The target was an SRPBCC family protein from Enterobacterales.

Target sequence: MESTVASLVIQRDIEEVWAIIEKFHALSTWHPAVVSSEFEEGYTEDVVGAVRRVILGSGACGTEKLIRKDSEAYVLTYSFETAPLPVENYLSTIQLLPTRNPGNTHVVWSASFDCKPDLCSEMRRVLENDVYLAGIKALQTATV

Starting nanobody (VHH), numbered sequentially along the chain: EVQLVESGGGLVQAGGSLRLSCVASGINIAGGFLAWYRQPPGNERDWVATIWGTSTGYADSVKGRFTVSRDNAKNTLYLQMNSLEPEDTATYYCWDHKGDIWGQGTLVTVSS

The predicted pose of the binder on its target:
Amino acid sequence: MESTVASLVIQRDIEEVWAIIEKFHALSTWHPAVVSSEFEEGYTEDVVGAVRRVILGSGACGTEKLIRKDSEAYVLTYSFETAPLPVENYLSTIQLLPTRNPGNTHVVWSASFDCKPDLCSEMRRVLENDVYLAGIKALQTATV
Amino acid sequence: EVQLVESGGGLVQAGGSLRLSCVASGINIAGGFLAWYRQPPGNERDWVATIWGTSTGYADSVKGRFTVSRDNAKNTLYLQMNSLEPEDTATYYCWDHKGDIWGQGTLVTVSS
């Protein structure tokens, strides 16, 4: 089992950041790698158990299931139903934490997963840089 | 039917160059996670390079010498291999994650 994490303090109020990420289905409105995200057929609300279908700018696609959404703890956890890259048992969490400056947010985006041993370093690199850091940076200026 | 076909292998002197091709049919590789692997004689298959969107990654042993690329119009994955060494001798395979499918391989032999 592998684990990875990226984090950054962004200059944005925690409630604004949460208002963006809690809309699980709407990933494409803020994440620069995502061209399309929508509820998978049969889902209409951003609640635990909901599935989003995601299409990346590369054309890669997958489906992701909402596992936990805690508006008091500012935690959103999701898994892959159909993975867009070669990882298995993927479980990922975005957690928002306050900072000493109330206008800032510490965003922590982490995951655990399995991979072919020779691809694990590459999977960590892709997730950390192309998914997590890219997304966290975009939250600073994303529209609510 | 999804199929990957590698070509471009052959015998080359150390220090030389080769370009491998992997032509895909039955699947559009434009959005896929694709990889090159190689299997040296008598050894296990080793990861060489990956491409996912515009993101590329390389094994340490080939960094700076090999370049992976993709031509979406031709539905083809390439591996440009420069400054070849005898240790690069292997059968080279392309792999597509979405289809979980391998090509048949193309042999590269690097003579000293």
């Amino acid at each position: 089992m592998e684990s990875t994490v990226a984090s950054l303090v962004i200059q944005r109020d925690i409630e604004e950041v949460w208002a963006i990420i809690e809309k699980f289905h709407a990933l494409s409105t803020w994440h620069p790698a995502v061209v399309s995200s929508e509820f998978e057929e049969g889902y209409t609300e951003d609640v635990v158990g909901a599935v989003r279908r995601v299409i990346l700018g590369s054309g890669a696609c997958g489906t992701e299931k909402l596992i936990r959404k805690d508006s008091e703890a500012y935690v959103l956890t999701y898994s892959f139903e159909t993975a867009p890259l070669p990882v298995e048992n993927y479980l990922s969490t975005i957690q928002l934490l306050p900072t000493r400056n109330p206008g800032n947010t510490h965003v922590v985006w982490s995951a655990s997963f399995d991979c072919k041993p020779d691809l694990c370093s590459e999977m960590r690199r892709v997730l950390e840089n192309d998914v997590y850091l890219a997304g966290i940076k975009a939250l600073q200026t994303a529209t609510v | 039917e999804v199929q990957l076909v590698e070509s471009g292998g052959g015998l080359v002197q150390a220090g030389g160059s080769l370009r491998l091709s992997c032509v895909a049919s039955g699947i559009n590789i434009a959005g896929g996670f694709l990889a090159w692997y190689r299997q040296p004689p008598g050894n296990e298959r080793d990861w060489v390079a990956t491409i996912w969107g515009t993101s590329t990654g390389y094994a340490d042993s080939v960094k700076g010498r090999f370049t992976v690329s993709r031509d979406n119009a031709k539905n083809t994955l390439y591996l440009q291999m420069n400054s070849l060494e005898p240790e690069d001798t292997a059968t080279y395979y392309c792999w597509d994650h979405k289809g979980d499918i391998w090509g048949q391989g193309t042999l590269v032999t690097v003579s000293s």

Every structure and every change in binding described here came from computer prediction, and none was measured in a laboratory.

The first round made the replacement A30G in the binder's CDR1, and predicted affinity was essentially unchanged. Alanine had only grazed target S58, and glycine made similarly faint contact with S58 and G59. The methyl group apparently contributed little. The starting design remained the incumbent.

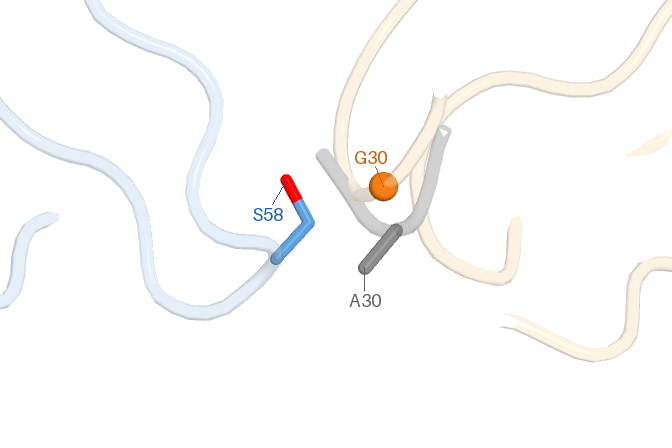
A30G near target S58, with the old side chain in gray, the new one in orange and target residues in blue. The close-ups each come from a single predicted structure, whose polar contacts are dashed; only those that persist from model to model count as bonds in the text.

With T56Y, in CDR2, predicted affinity fell. Binder T56 had hydrogen-bonded to target R125 through its backbone, and the tyrosine variant could not be placed on the target reliably. Tyrosine has the same backbone groups, so the trouble may have been its bulky ring.

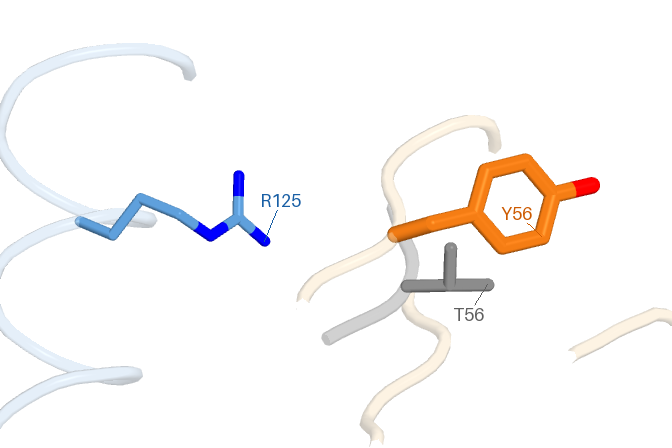
T56Y beside target R125.

Round three combined G31N in CDR1 with K98Q in CDR3 and lowered predicted affinity. Binder G31 had formed a backbone-to-backbone hydrogen bond with target S58, whereas K98 had no consistent partner. The variant's binding mode was uncertain. Glycine permits close approaches and backbone angles that other residues resist, which made G31N the likelier cause, though the replacements were not separated.

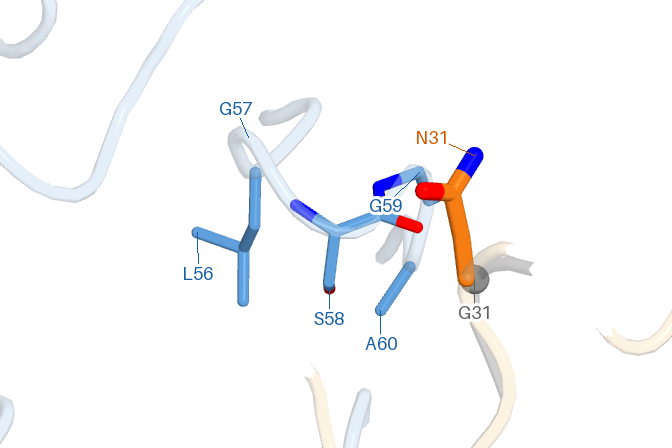
G31N, overlaid on the earlier design's pose, beside target residues L56 to A60.

Predicted affinity also dropped with H97M in CDR3. Binder H97 had rested against target L85 and P86 and hydrogen-bonded to the L85 backbone. Methionine gave no dependable model of the complex. Its flexible side chain offers neither a flat ring to lay against proline nor a hydrogen-bond donor, and either loss could have mattered.

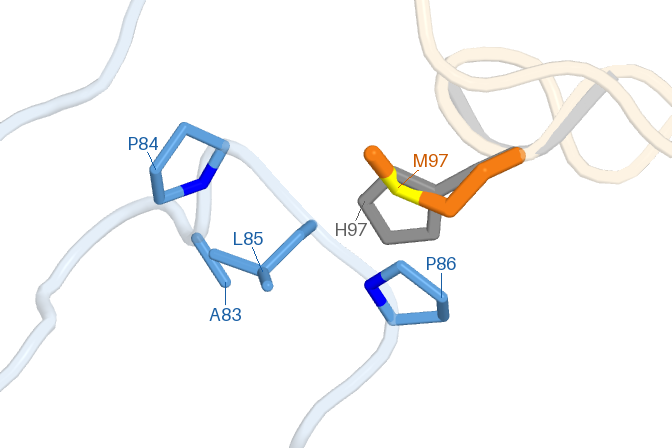
H97M, overlaid on the earlier design's pose, with target A83, P84, L85 and P86.

Next came G31N together with H97Y, and predicted affinity fell. The pair altered the binder's contacts with two target loops, at S58 and at L85 and P86, and the resulting pose was unreliable. G31N had now appeared in two unfavorable pairs, so this round said little about tyrosine itself.

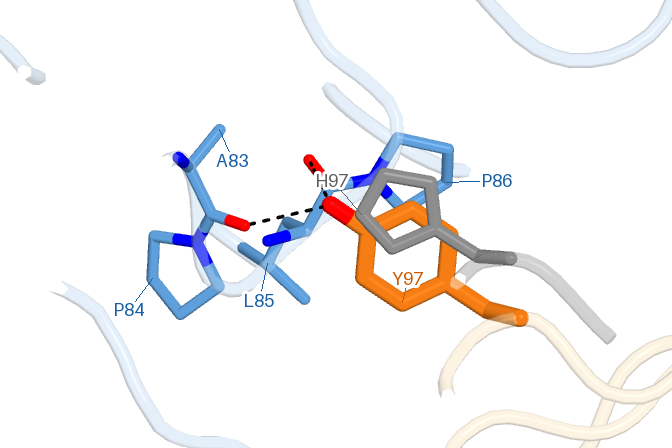
H97Y beside target residues A83 to P86.

G31T, made alone, reduced predicted affinity. Where the binder's glycine had bonded to the backbone of target S58, threonine left the model without a settled arrangement. This isolated position 31 and suggested that a side chain there crowded the target or distorted CDR1.

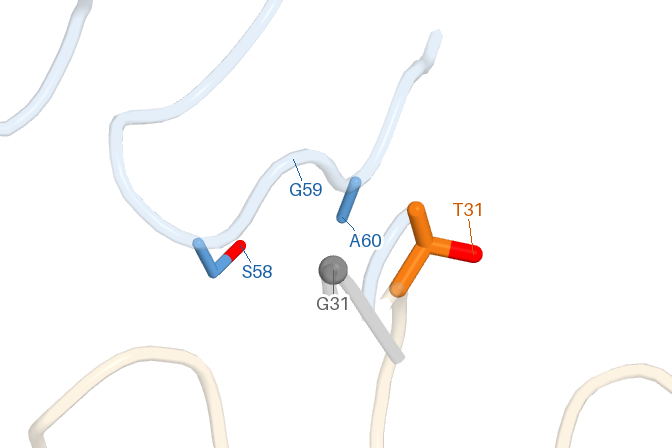
G31T near target S58, G59 and A60.

The CDR2 pair T56R and G57D brought another fall in predicted affinity. Binder T56 had supplied the backbone bond to target R125, and binder G57 had brushed target E122 and R125. No trustworthy pose emerged. Arginine near R125 and aspartate near E122 could each have met repulsion from a like charge, but the blame could not be divided.

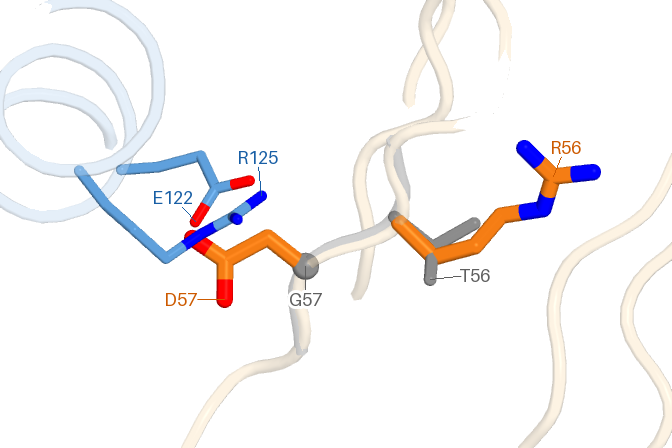
T56R and G57D, overlaid on the earlier design's pose, with target E122 and R125.

Round eight introduced G53N in CDR2, and predicted affinity rose. The glycine had lightly touched target S58, and the asparagine made only marginal contact with target A33 and G57. Elsewhere, binder A30 gained a backbone-to-backbone hydrogen bond with target A60 as the bond between binder G31 and target S58 disappeared. Binder W47 and T50 also stopped packing against target D118 and E122, respectively. These exchanges suggested a shift in seating but did not clearly explain the gain. The N53 design became the incumbent.

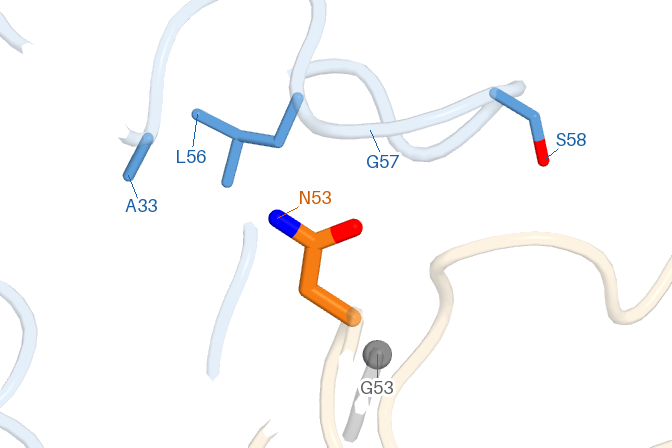
G53N with target A33, L56, G57 and S58.

Changing that residue again, with N53F, lowered predicted affinity. The binder's asparagine had sat at the fringe of target A33 and G57, and phenylalanine yielded no convincing complex. The site seemed to suit a compact polar group better than a large hydrophobic ring.

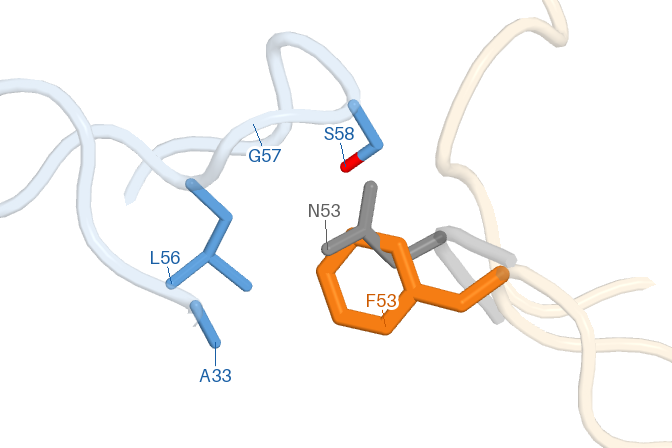
N53F near target A33 and residues L56 to S58.

Predicted affinity fell sharply when F33Y in CDR1 was paired with T50Q in CDR2. Binder F33 had nestled among target L85, P86, L119 and M123, while binder T50 had hydrogen-bonded to target E122. The variant could not be positioned with confidence. One replacement brought a hydroxyl to a hydrophobic patch and the other lengthened a polar side chain, so either might have been responsible.

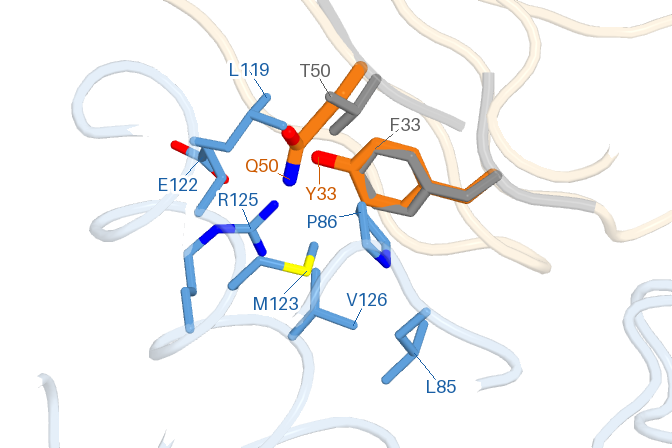
F33Y and T50Q with target residues including L85, P86, L119, E122 and M123.

F33Y by itself also caused a large fall in predicted affinity, so T50Q was not needed to explain the previous result. The binder's fit against target L85, P86, L119 and M123 gave way to an uncertain pose. Tyrosine adds only a hydroxyl, but burying that group without a partner is costly, and the patch may have had no room for it.

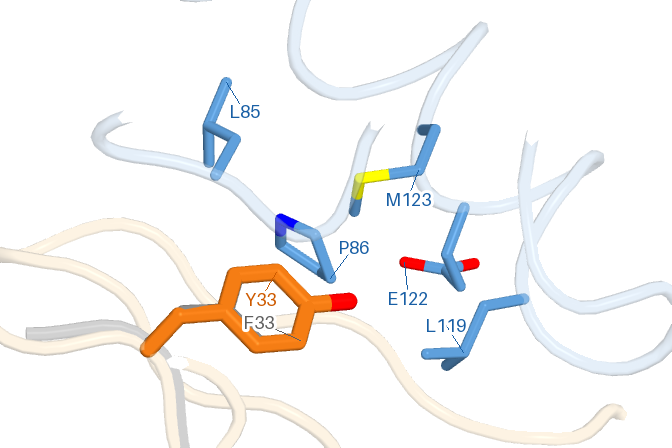
F33Y, overlaid on the earlier design's pose, with target L85, P86, L119, E122 and M123.

In round twelve, G31S and F33S together sent predicted affinity steeply down. Binder G31 made only slight contact with target A60 in this incumbent, whereas F33 covered the hydrophobic patch. The double variant had no well-defined placement. Losing the ring probably left that patch unfilled, although giving position 31 a side chain may have added to the damage.

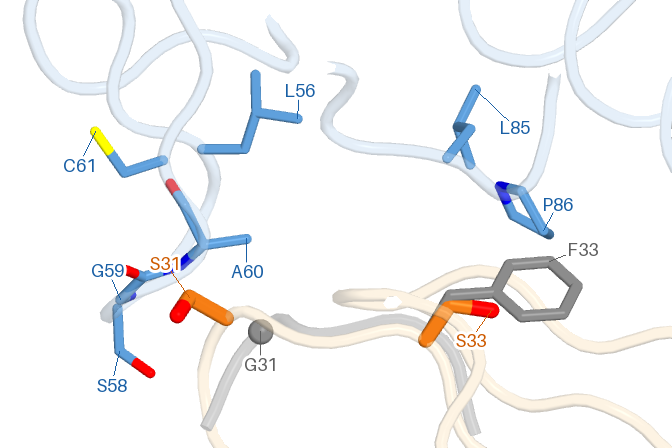
G31S and F33S, overlaid on the earlier design's pose, with target residues including S58, A60, L85 and P86.

H97Y was then tried alone, and predicted affinity rose substantially. Like histidine, the binder's tyrosine lay against target L85 and P86 and hydrogen-bonded to the L85 backbone, but it also reached P84. Binder W52 gained a hydrogen bond to the backbone of target P84, while the bond between binder A30 and target A60 was lost. The larger ring plausibly covered this proline-rich loop better while preserving a polar anchor. Round five's loss might therefore have come from G31N, although that design also lacked N53. The design carrying N53 and Y97 became the incumbent.

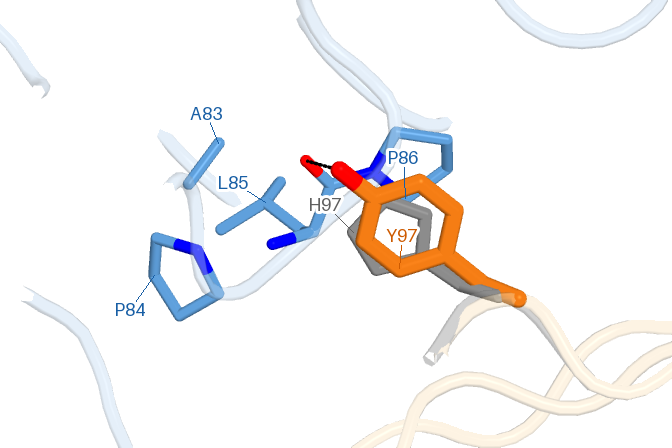
H97Y with target A83, P84, L85 and P86.

Combining N53F with W95F in CDR3 produced a severe drop in predicted affinity. In the incumbent, binder N53 hydrogen-bonded to the backbone of target S58, and binder W95 pressed against target P86 and L119. The variant's pose was unresolved. Phenylalanine could neither make asparagine's side-chain hydrogen bonds nor cover as much surface as tryptophan. Since N53F had already been unfavorable, the cost of W95F remained unknown.

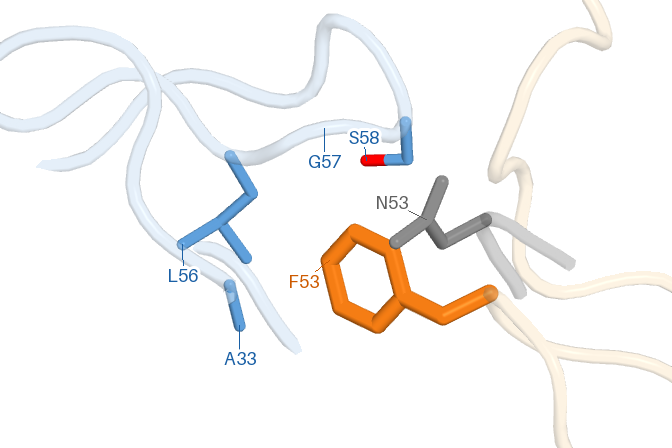
N53F beside target A33, L56, G57 and S58.

T56D lowered predicted affinity, even though the binder's aspartate kept the backbone hydrogen bond to target R125. Binder W52 and N53 gained packing against target P84 and L56, respectively, while Y97 lost its contact with P84. No salt bridge to R125 appeared, and the contacts did not clearly account for the decline.

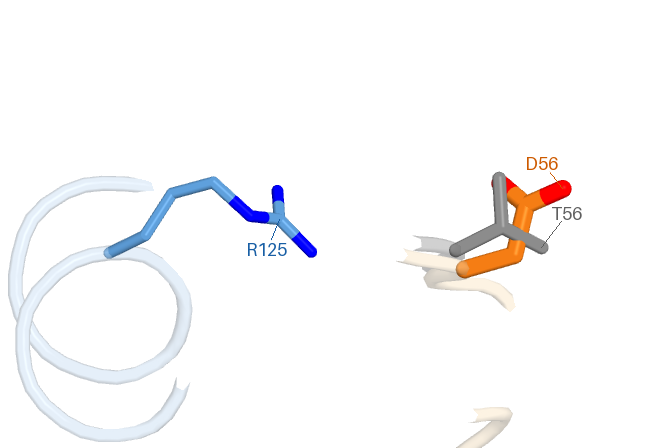
T56D next to target R125.

With F33Y and T50K, predicted affinity plunged. Binder F33 had lain against target P86, L119 and M123, and binder T50 had bonded to target E122, but the variant lacked a credible pose. Lysine could in principle pair with that glutamate. If it offered any benefit, it did not offset a replacement already very costly alone.

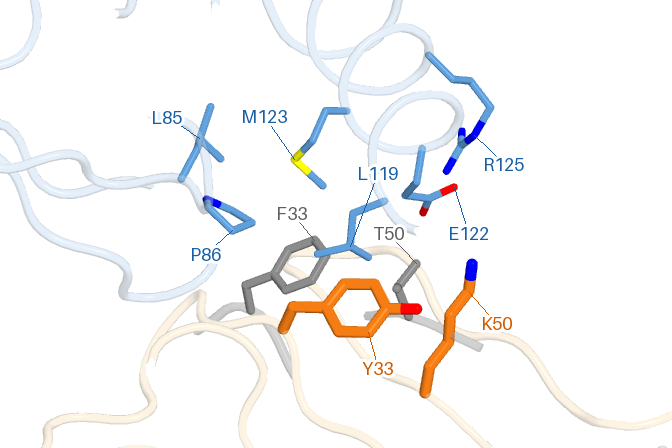
F33Y and T50K with target residues including P86, L119, E122 and M123.

Round seventeen paired A30R with T56D, and predicted affinity rose. Binder A30 had merely skimmed target S58, G59 and A60, whereas arginine packed against G59. Binder D56 retained the backbone bond to target R125. Binder W52 added contacts with target A60 and P84, and W95 with target K116, while T50 lost its hydrogen bond to E122. Because T56D alone had been unfavorable on the same incumbent, the gain pointed to A30R, at least in the presence of D56. Its long side chain may have helped by reaching a surface that alanine and glycine scarcely met. Both replacements were kept.

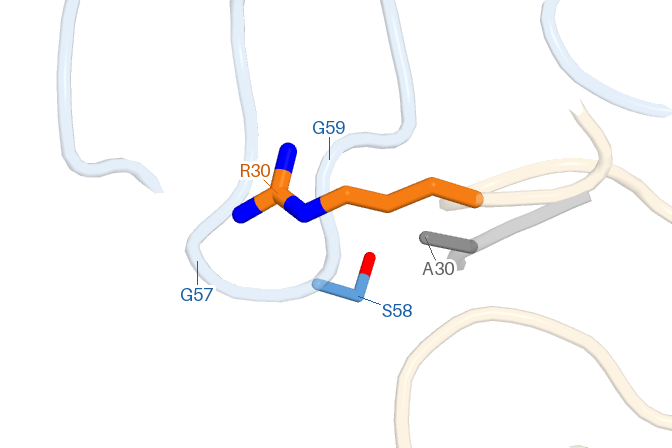
A30R near target G57, S58 and G59.

This design, carrying A30R, G53N, T56D and H97Y, was the best overall. Its interface was modelled with confidence, and its predicted affinity was far above that of the starting nanobody.

Final sequence: EVQLVESGGGLVQAGGSLRLSCVASGINIRGGFLAWYRQPPGNERDWVATIWNTSDGYADSVKGRFTVSRDNAKNTLYLQMNSLEPEDTATYYCWDYKGDIWGQGTLVTVSS

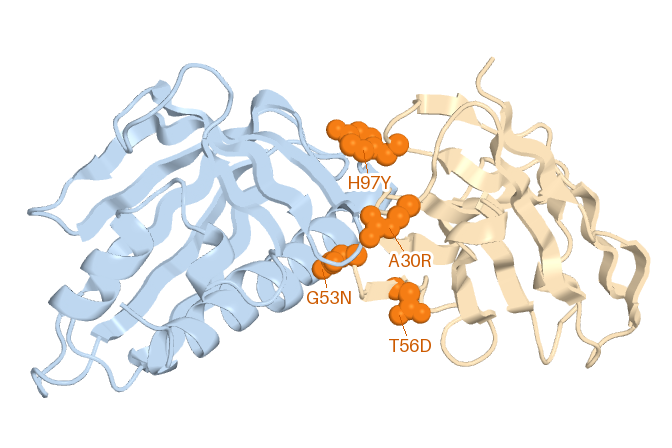
The whole final complex, with the target in pale blue, the binder in pale orange and the side chains that differ from the start as orange spheres.

The predictions favored a binder with an aromatic core over the target's P84 to P86 loop and the neighboring helix face at L119, M123 and V126. Binder position 33 called for phenylalanine, and position 97 did best with tyrosine, a broad ring able to hydrogen-bond as well. Binder W52 and W95 extended this core, and framework W47 lay along target D118, L119 and E122, although none of these tryptophans was tested alone.

Around the core, the predictions favored small or polar residues. Binder G31 and N53 hydrogen-bonded to target S58, binder S55 to target D130, and the backbone of position 56 to target R125. The long arginine at binder position 30 rested on target G59, while aspartate at 56 showed no benefit of its own. The changes to avoid, by these predictions, were a side chain at binder position 31, a polar group at 33, a bulky ring at 53 or 56, and a flexible nonpolar chain at 97.